# Side-chain replacements in a minibinder against a Poribacteria short-chain dehydrogenase

This site on a short-chain dehydrogenase from a Poribacteria bacterium presents a binder with several kinds of chemistry at once. A helical face mixes nonpolar side chains with arginine and lysine, while the strand beside it offers backbone groups for hydrogen bonding. A 72-residue minibinder has to cover this surface without burying polar groups that lack partners.

Target sequence: MDILHNNAGVLVIGNVTTISEADWDRSININLKSVYLVSKYAIPAMQKAGSGVIINTSSTAGISGGGGYSVYSASKAGIILLTQCMALDFAEQNIRVNAVCPGPTATSMILASTEDKQRTLNRWADELPIGRAGQPEDIAKAVAYLASEDAEFVTGTAFVVDGGRLLTGIGKRIAVDPN

Starting binder sequence: MKKKMTKEVFKELKEEYKEKYGVDDVDGSELFLFILTYMDEEGFADEDLIVLVKLMDKYNDGNILDDVTIVR

Co-folded model of the target and the binder:
């Protein structure tokens, strides 16, 4: 087994006083425990093959929290540190382990479930420094790079693919008059 | 008496999932994790992961390919 991409995820919105224990457990299990369980079964095959690459889908919400993202952010942050541990544990067996951290991305599932698709896309385009919403292809290209031989020196990283989103929510914005 | 991951075992576990959670429309991610947990508890072989992924792809509308991708 040469390449594993762990991409399971569910978004549960709420704070620690509003999220049910059942929704909390479901979120942790799907988002974080899945990485552990799948990797537990996949890594022995990579060890036998003498090489392997694992890409774990985290999120920018796993790097910087936000109101209402409690369990989601906790689970996605857990993936980042688990990635670091796996990278160190298996490097000697020629196994690289990295996280990809998407920002706002227009997946078909999200677009199919929102009545205000165009408004959401316009809002993201206005909010993101790069000027457009992310597409599934933007994330897929990053995963392909991390899986490729071009990334042979890359392991244990949280690879952000967010159109600049994290930079807009962390510090002060200074309006610069172009003229 | 250990079971091997087969089409029959997969379908039994899918029905157990539906009955346990009272659902007719099965979320692929939740089903996958339910079966993986069962496999870990029952001590299935590591090779059964690939079998499970193929069965999920064939008999659960291919939804697992969005959640887990394995390339040889």
């Amino acid at each position: 087994m040469d390449i594993l991409h762990n991409n399971a995820g569910v978004l549960v919105i709420g704070n620690v006083t509003t999220i049910s224990e059942a929704d909390w457990d479901r979120s942790i299990n799907i988002n974080l425990k899945s990485v552990y369980l799948v990797s537990k079964y996949a890594i022995p095959a990579m060890q036998k093959a003498g090489s392997g690459v694992i890409i774990n889908t985290s999120s920018t919400a796993g790097i910087s929290g936000g109101g209402g993202y409690s369990v989601y952010s906790a689970s996605k942050a857990g993936i980042i540190l688990l990635t670091q541990c796996m990278a160190l544990d298996f490097a000697e067996q020629n196994i690289r382990v990295n996280a990809v951290c998407p920002g706002p991305t227009a997946t078909s599932m999200i677009l199919a479930s929102t009545e205000d698709k165009q408004r959401t896309l316009n809002r993201w385009a206005d909010e993101l420094p790069i000027g457009r919403a992310g597409q599934p292809e933007d994330i897929a290209k990053a995963v392909a790079y991390l899986a490729s031989e071009d990334a042979e020196f890359v392991t244990g990283t949280a690879f952000v693919v967010d159109g600049g989103r994290l930079l807009t929510g962390i510090g002060k914005r200074i309006a610069v008059d172009p003229n | 008496m250990k079971k091997k991951m087969t089409k029959e075992v997969f379908k039994e576990l899918k029905e157990e999932y539906k009955e346990k959670y009272g659902v007719d429309d099965v979320d692929g991610s939740e089903l996958f994790l339910f079966i993986l947990t069962y496999m870990d508890e029952e001590g299935f072989a590591d090779e059964d992961l690939i079998v499970l992924v193929k069965l999920m792809d064939k008999y659960n509308d291919g939804n697992i390919l969005d959640d887990v991708t394995i390339v040889r």

All structures and binding outcomes here are computational estimates, and none has been measured. Each mutant is made from the running best and compared with it. Target residues are labelled as such, and all others belong to the binder.

In the starting model, the binder's second helix lies along the target from R26 to Y41, and its third helix reaches target M1, Y41, A42 and P44. Its C-terminal loop and strand hydrogen-bond to the target's N-terminal segment.

## M39->S

M39->S is disfavored by the calculation. In the second helix, M39 rests against target Y41 and hydrogen-bonds to it through the backbone. Serine is probably too short and polar to cover the aromatic ring, although the mutant cannot be placed reliably enough to read its contacts. The starting design remains the running best.

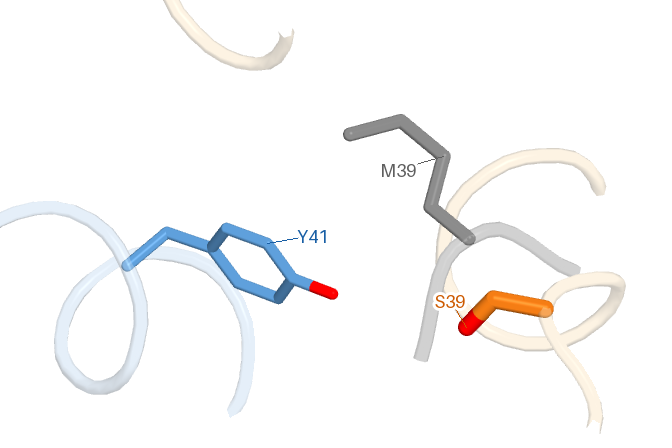
M39->S near target Y41, with the mutant overlaid on the earlier pose; close-ups show the old side chain in gray, the new in orange and target residues in blue. Dashes in these pictures mark polar contacts in a single prediction; a bond that most other predictions lack is treated as absent in the text.

## V71->S

V71->S is predicted to be tolerated, without improvement. In the binder's strand, valine pairs backbones with target D2 and I3 and lies against the latter, whereas serine keeps only the backbone bond to target I3. New salt bridges from E47 to target K48 and from R72 to target D2 may offset the loss. Valine is retained.

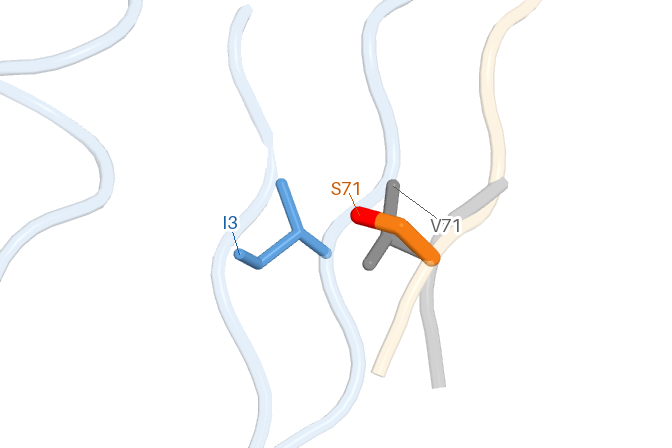
V71->S beside target I3.

## M39->V and D46->F

Together, M39->V and D46->F leave the ranking about level. V39 only grazes target Y41, while position 46, in the third helix, trades target P44 for target Y41, A42 and A45. F44 also meets target Y41, but D40 loses its hydrogen bond there and L49 leaves target Y41 and A42. Packing seems to be merely redistributed, and neither replacement is kept.

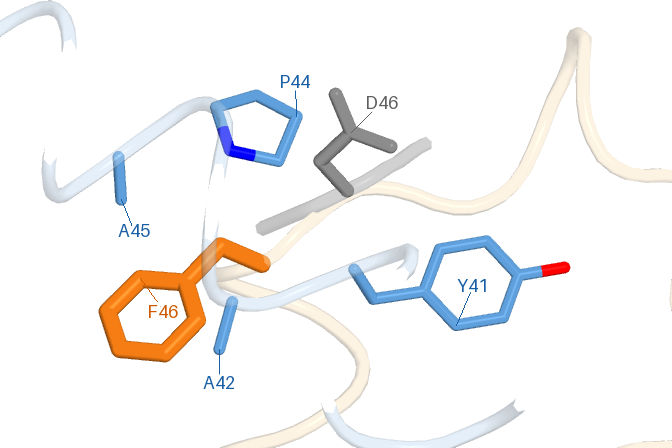
D46->F with target Y41, A42, P44 and A45.

## D67->L

The modelled interaction gets stronger with D67->L, which enters the running best. Both residues at this loop position form backbone hydrogen bonds with target N7 and A8 and sit against the latter, so the contacts alone do not explain the gain. Plausibly, leucine costs less to remove from water than a carboxylate does.

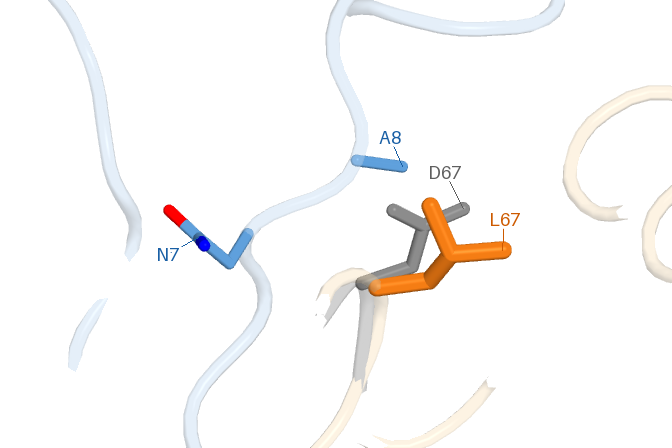
D67->L beside target N7 and A8.

## L33->V

L33->V ranks higher and is carried forward. In the running best, this second-helix leucine contacts target N29. Valine keeps that contact and adds target I30, although V71 stops packing against target I3. The compact, branched side chain may fit more closely against the target helix.

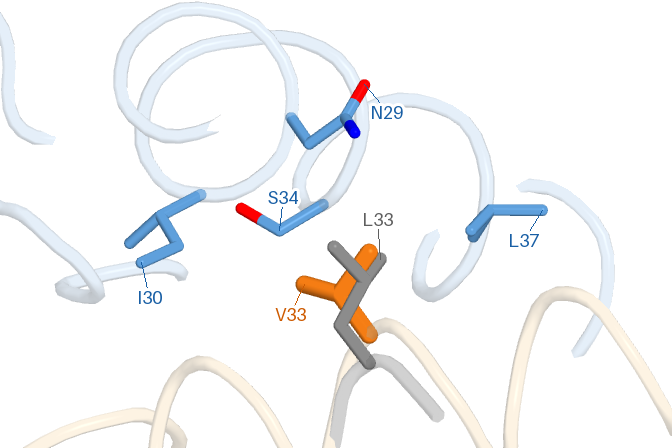
L33->V with target N29, I30, S34 and L37.

## K4->R and S29->A

The pair K4->R and S29->A is predicted to be advantageous, and both are adopted. Position 4 has no persistent target contact with either residue. Position 29, in the second helix, touches target I30 before and after, and L49 gains contact with target V38. A methyl group should suit isoleucine better than a hydroxyl does, but neither replacement is tested alone.

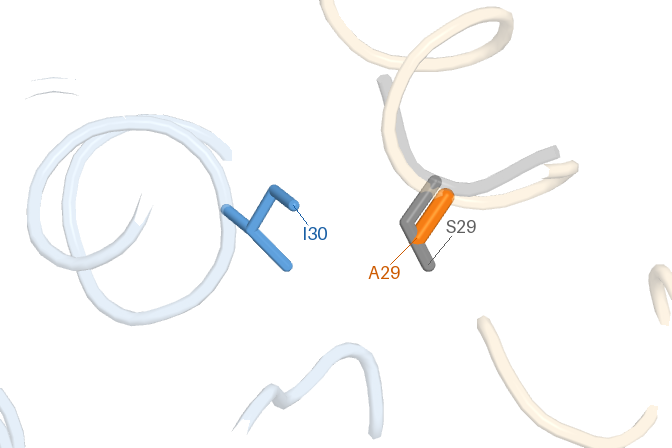
S29->A beside target I30.

## T37->E

T37->E makes little difference to the calculation. Threonine, in the second helix, lies at the edge of contact with target K33 and L37, while the longer glutamate packs against target K33 and forms a salt bridge with it. The cost of desolvating the charges may cancel their attraction. The running best is unchanged.

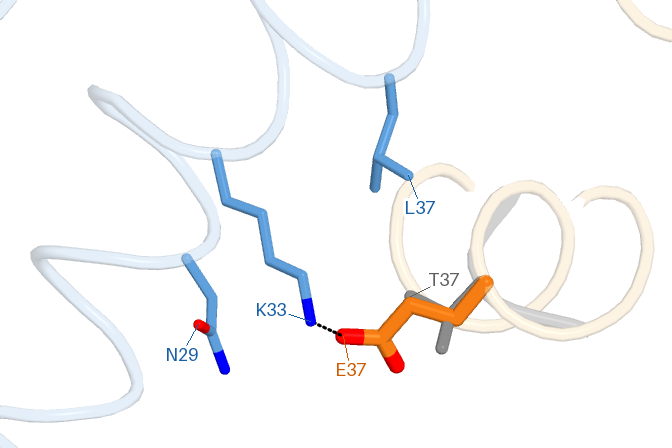
T37->E with target N29, K33 and L37.

## K14->I and D46->S

With K14->I and D46->S, the modelled interaction gets weaker, and both are set aside. Position 14, in the first helix, stays outside the interface. S46 exchanges packing against target P44 for a hydrogen bond to the backbone of target Y41, and E47 loses its salt bridge to target K48. Those losses may matter, but an indirect effect of I14 cannot be excluded.

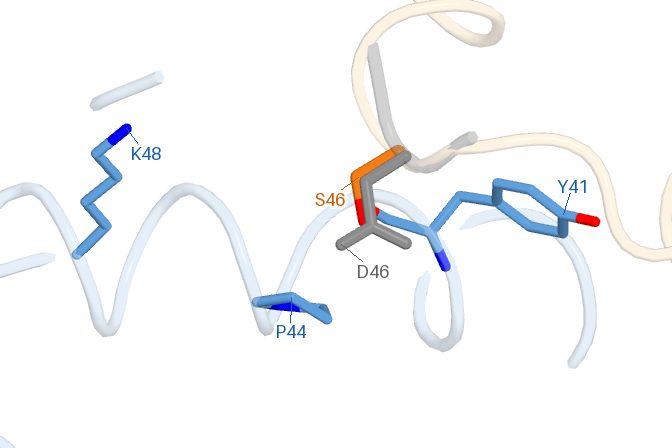
D46->S with target Y41, P44 and K48.

## D61->I

D61->I is predicted to be neutral and is not adopted. Neither residue at this loop position engages the target consistently, which may be why exchanging a charge for a hydrocarbon matters so little.

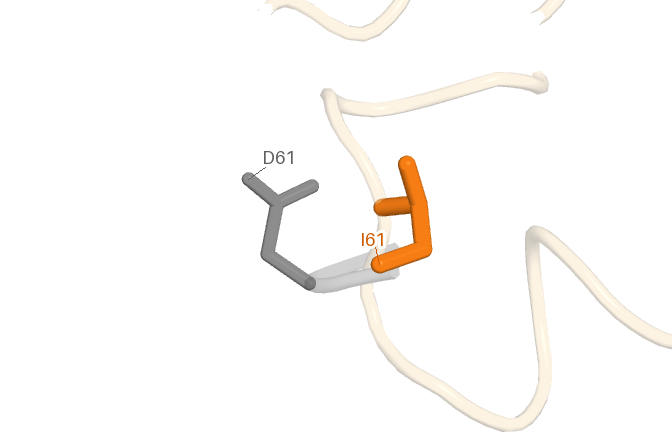
D61->I, with the earlier binder overlaid on the new pose and no target residue near enough to draw.

## V33->A, D40->E, L67->F and V68->A

The combination of V33->A, D40->E, L67->F and V68->A ranks far lower and is discarded. Its placement is too uncertain to assign new contacts. The alanines remove carbon next to target N29 and I30 at position 33, and near target L4, H5, N6 and V38 at position 68. Glutamate lengthens a residue already fitted to target L37, K40 and Y41, and phenylalanine adds bulk beside target A8. Any of these could contribute.

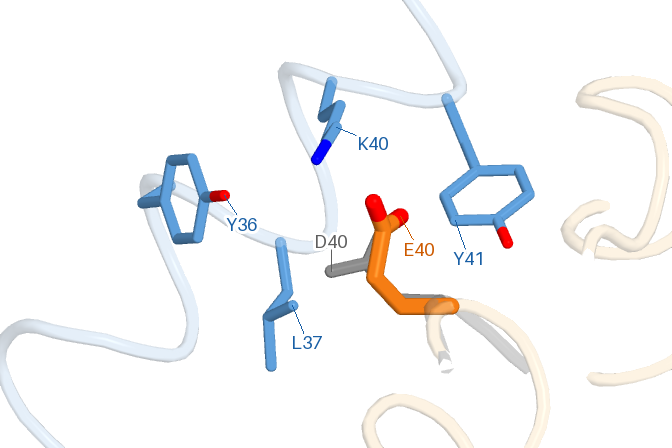
D40->E with target Y36, L37, K40 and Y41, the mutant overlaid on the earlier pose.

## V33->L, A45->T, D46->M and V68->G

The calculation strongly disfavors V33->L, A45->T, D46->M and V68->G together, so none is kept. L33 retains target N29 but loses target I30, and T45, like alanine, only brushes target Y41. M46 moves from target P44 to target Y41, A42 and A45, while G68 has just a faint contact with target H5.

Links from E47, L49 and D66 to target K48, A42 and N7, respectively, disappear. The mutant reverses an earlier gain at position 33, and glycine may loosen the strand, but these effects cannot be separated.

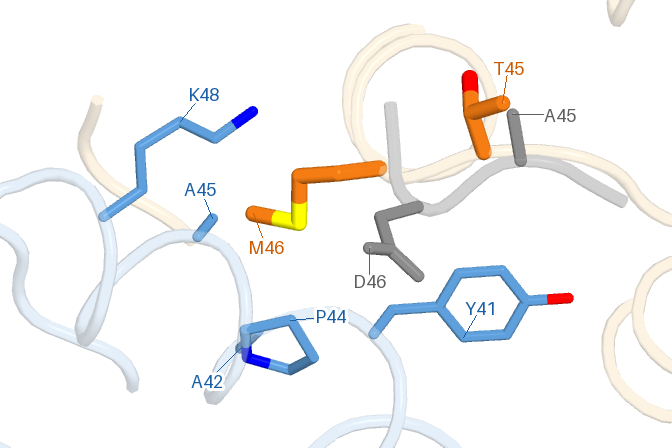
D46->M and A45->T with target Y41, A42, P44, A45 and K48.

## D46->L, D66->L, I70->N and V71->M

D46->L, D66->L, I70->N and V71->M are jointly predicted to be very damaging and are dropped. The binder shifts, with L46 meeting target M1 and A45 instead of target P44. L66 gives up a backbone hydrogen bond to target N7 and lies against target V38. Position 70 moves its glancing contacts from target I3 and L4 to target M1 and D2, and the backbone of M71 bonds to target D2 instead of target I3.

E30 gains target I30, but E47 loses target K48 and L49 loses target V38 and A42. Disturbed strand pairing is a plausible cause, though no single replacement can be blamed.

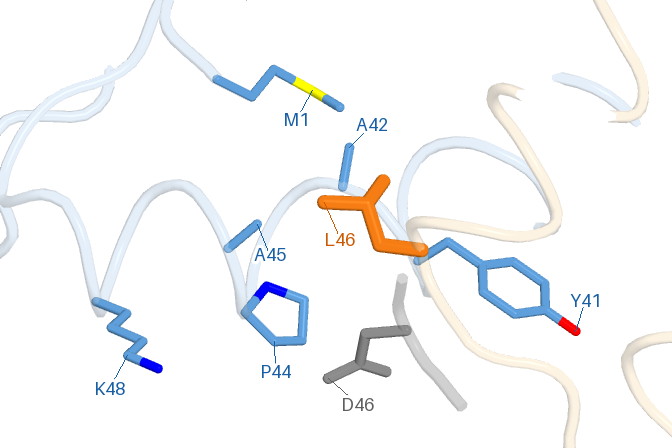
D46->L with target M1, Y41, A42, P44, A45 and K48.

## K7->E, T37->E, G43->D and K54->D

The set K7->E, T37->E, G43->D and K54->D is favored by the calculation and becomes the running best. E37 again packs and forms a salt bridge with target K33, while the other positions have no lasting target contact before or after. Because T37->E alone is neutral, that bridge is an insufficient explanation. Every replacement makes the binder more negative, which may complement the basic target helix at longer range.

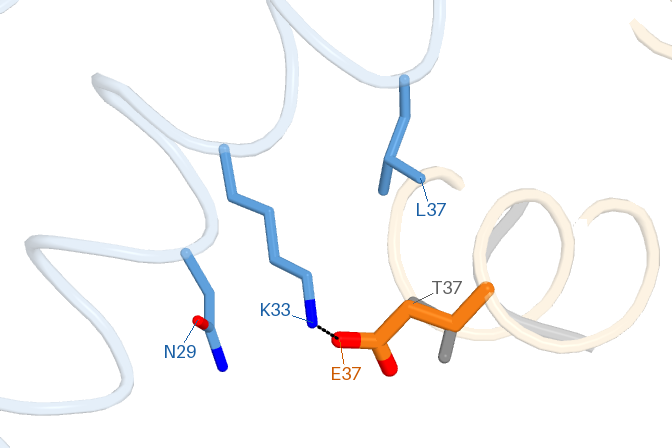
T37->E with target N29, K33 and L37.

## E30->Q

E30->Q ranks about the same as the running best. Glutamate, in the second helix, lies along target R26 and forms a salt bridge with it, whereas glutamine only skims target R26 and I30. This ion pair appears to add little on balance. E30 stays.

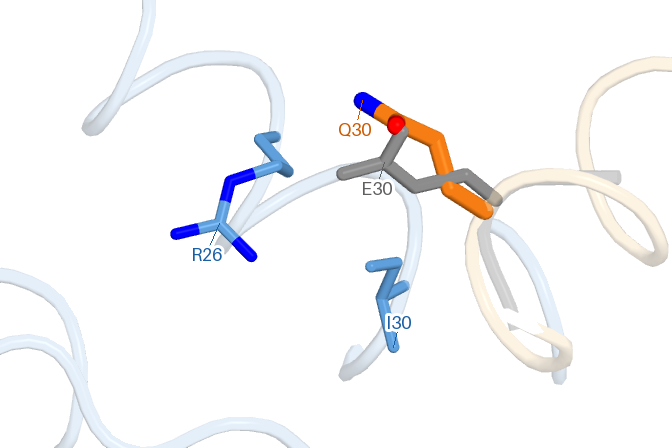
E30->Q beside target R26 and I30.

## D46->S and D48->S

The mutant with D46->S and D48->S ranks higher, and both serines are carried forward. By now D46 touches target P44 and also forms a salt bridge with target K48. S46 gives up the bridge and rests against target Y41 and P44, while position 48 remains off the interface.

D46->S is disfavored alongside K14->I, so the gain may depend on D48->S or on the more acidic background, where removing nearby negative charges could ease repulsion within the binder.

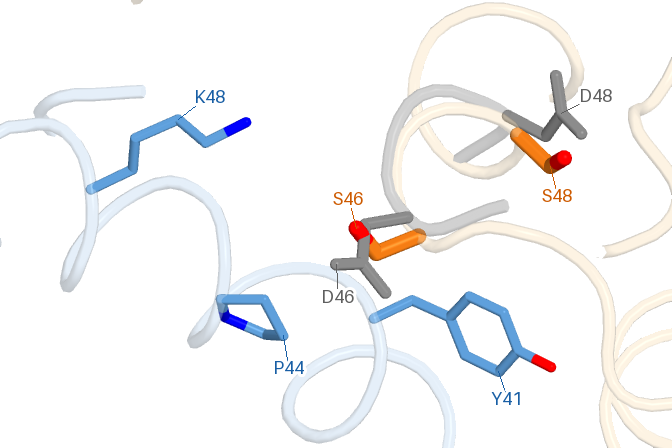
D46->S and D48->S with target Y41, P44 and K48.

## V68->S

The modelled interaction gets much weaker with V68->S, and valine is retained. V68 makes only light contact with target L4, H5, N6 and V38, while serine hydrogen-bonds to target N6 and packs against target V38. L36 also gains target V38 and D66 pairs backbones with target A8, although S46 loses target P44.

The added contacts do not explain so large a drop. Valine's preference for strand geometry, and the cost of burying a hydroxyl, may matter more.

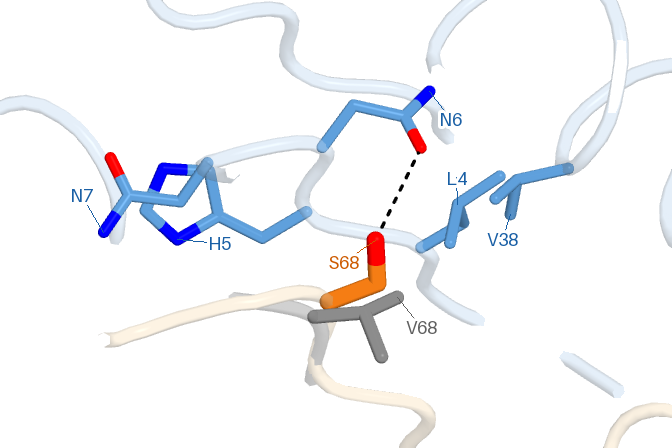
V68->S with target L4, H5, N6, N7 and V38.

## E30->D, D40->M, A45->L and L67->T

Combining E30->D, D40->M, A45->L and L67->T is predicted to be severely damaging, and the running best stands. D30 preserves the salt bridge to target R26, L45 still hardly reaches target Y41, and T67 keeps the contacts with target N7 and A8. M40 adds packing against target Y36 but forfeits the salt bridge to target K40, and S46 separates from target Y41 and P44. The missing charge at 40 and leucine at 67 are candidate causes, neither isolated here.

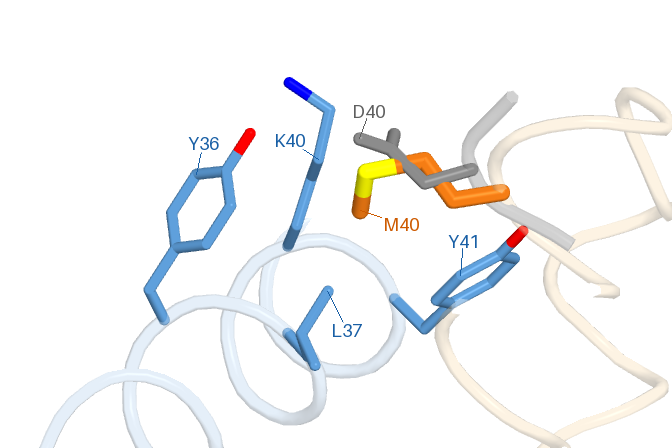
D40->M with target Y36, L37, K40 and Y41.

## D24->E

D24->E leaves the modelled interaction essentially unchanged and is not kept. The replacement conserves the charge at a loop position where neither residue holds a contact with the target.

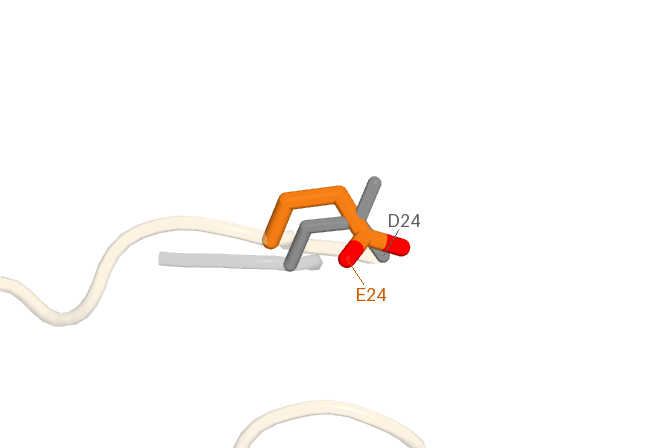
D24->E, with no target residue near enough to draw.

## The final design

The overall best is the mutant that introduces D46->S with D48->S. It also carries K4->R, K7->E, S29->A, L33->V, T37->E, G43->D, K54->D and D67->L. It ranks far higher than the starting design, and its interface is predicted with confidence.

Final binder sequence: MKKRMTEEVFKELKEEYKEKYGVDDVDGAELFVFILEYMDEEDFASESLIVLVDLMDKYNDGNILDLVTIVR

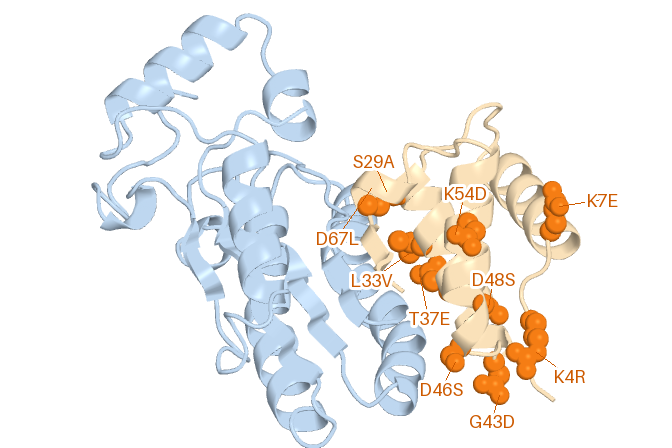
The whole final complex, with the target in pale blue, the binder in pale orange and side chains that differ from the start as orange spheres.

## What the predictions favor at this site

Along the target helix, the predictions favor closely fitted nonpolar side chains. Valine is preferred to leucine at position 33, and it shares target I30 with A29. F32, L36, M39 and L49 cover target L37, V38, Y41 and A42 between them.

At the target's N-terminal segment, the favored design forms backbone hydrogen bonds through positions 66, 67, 69 and 71, while I50 and I70 cover target M1. Leucine is preferred to aspartate at 67, and valine appears important at 68 despite its light contacts.

Around this core, the calculation favors a more acidic binder, though not at every position, since paired serines outrank aspartates at 46 and 48. D27 and E30 face target R26, E37 faces target K33, and D40 faces target K40. Adding or removing the salt bridge at 37 or 30 alone has little predicted effect.

The predictions argue most directly against serine at 39 or 68. On the less direct evidence of combined mutants, they also discourage shrinking V68 to alanine or glycine, replacing D40, and disturbing the strand pairing.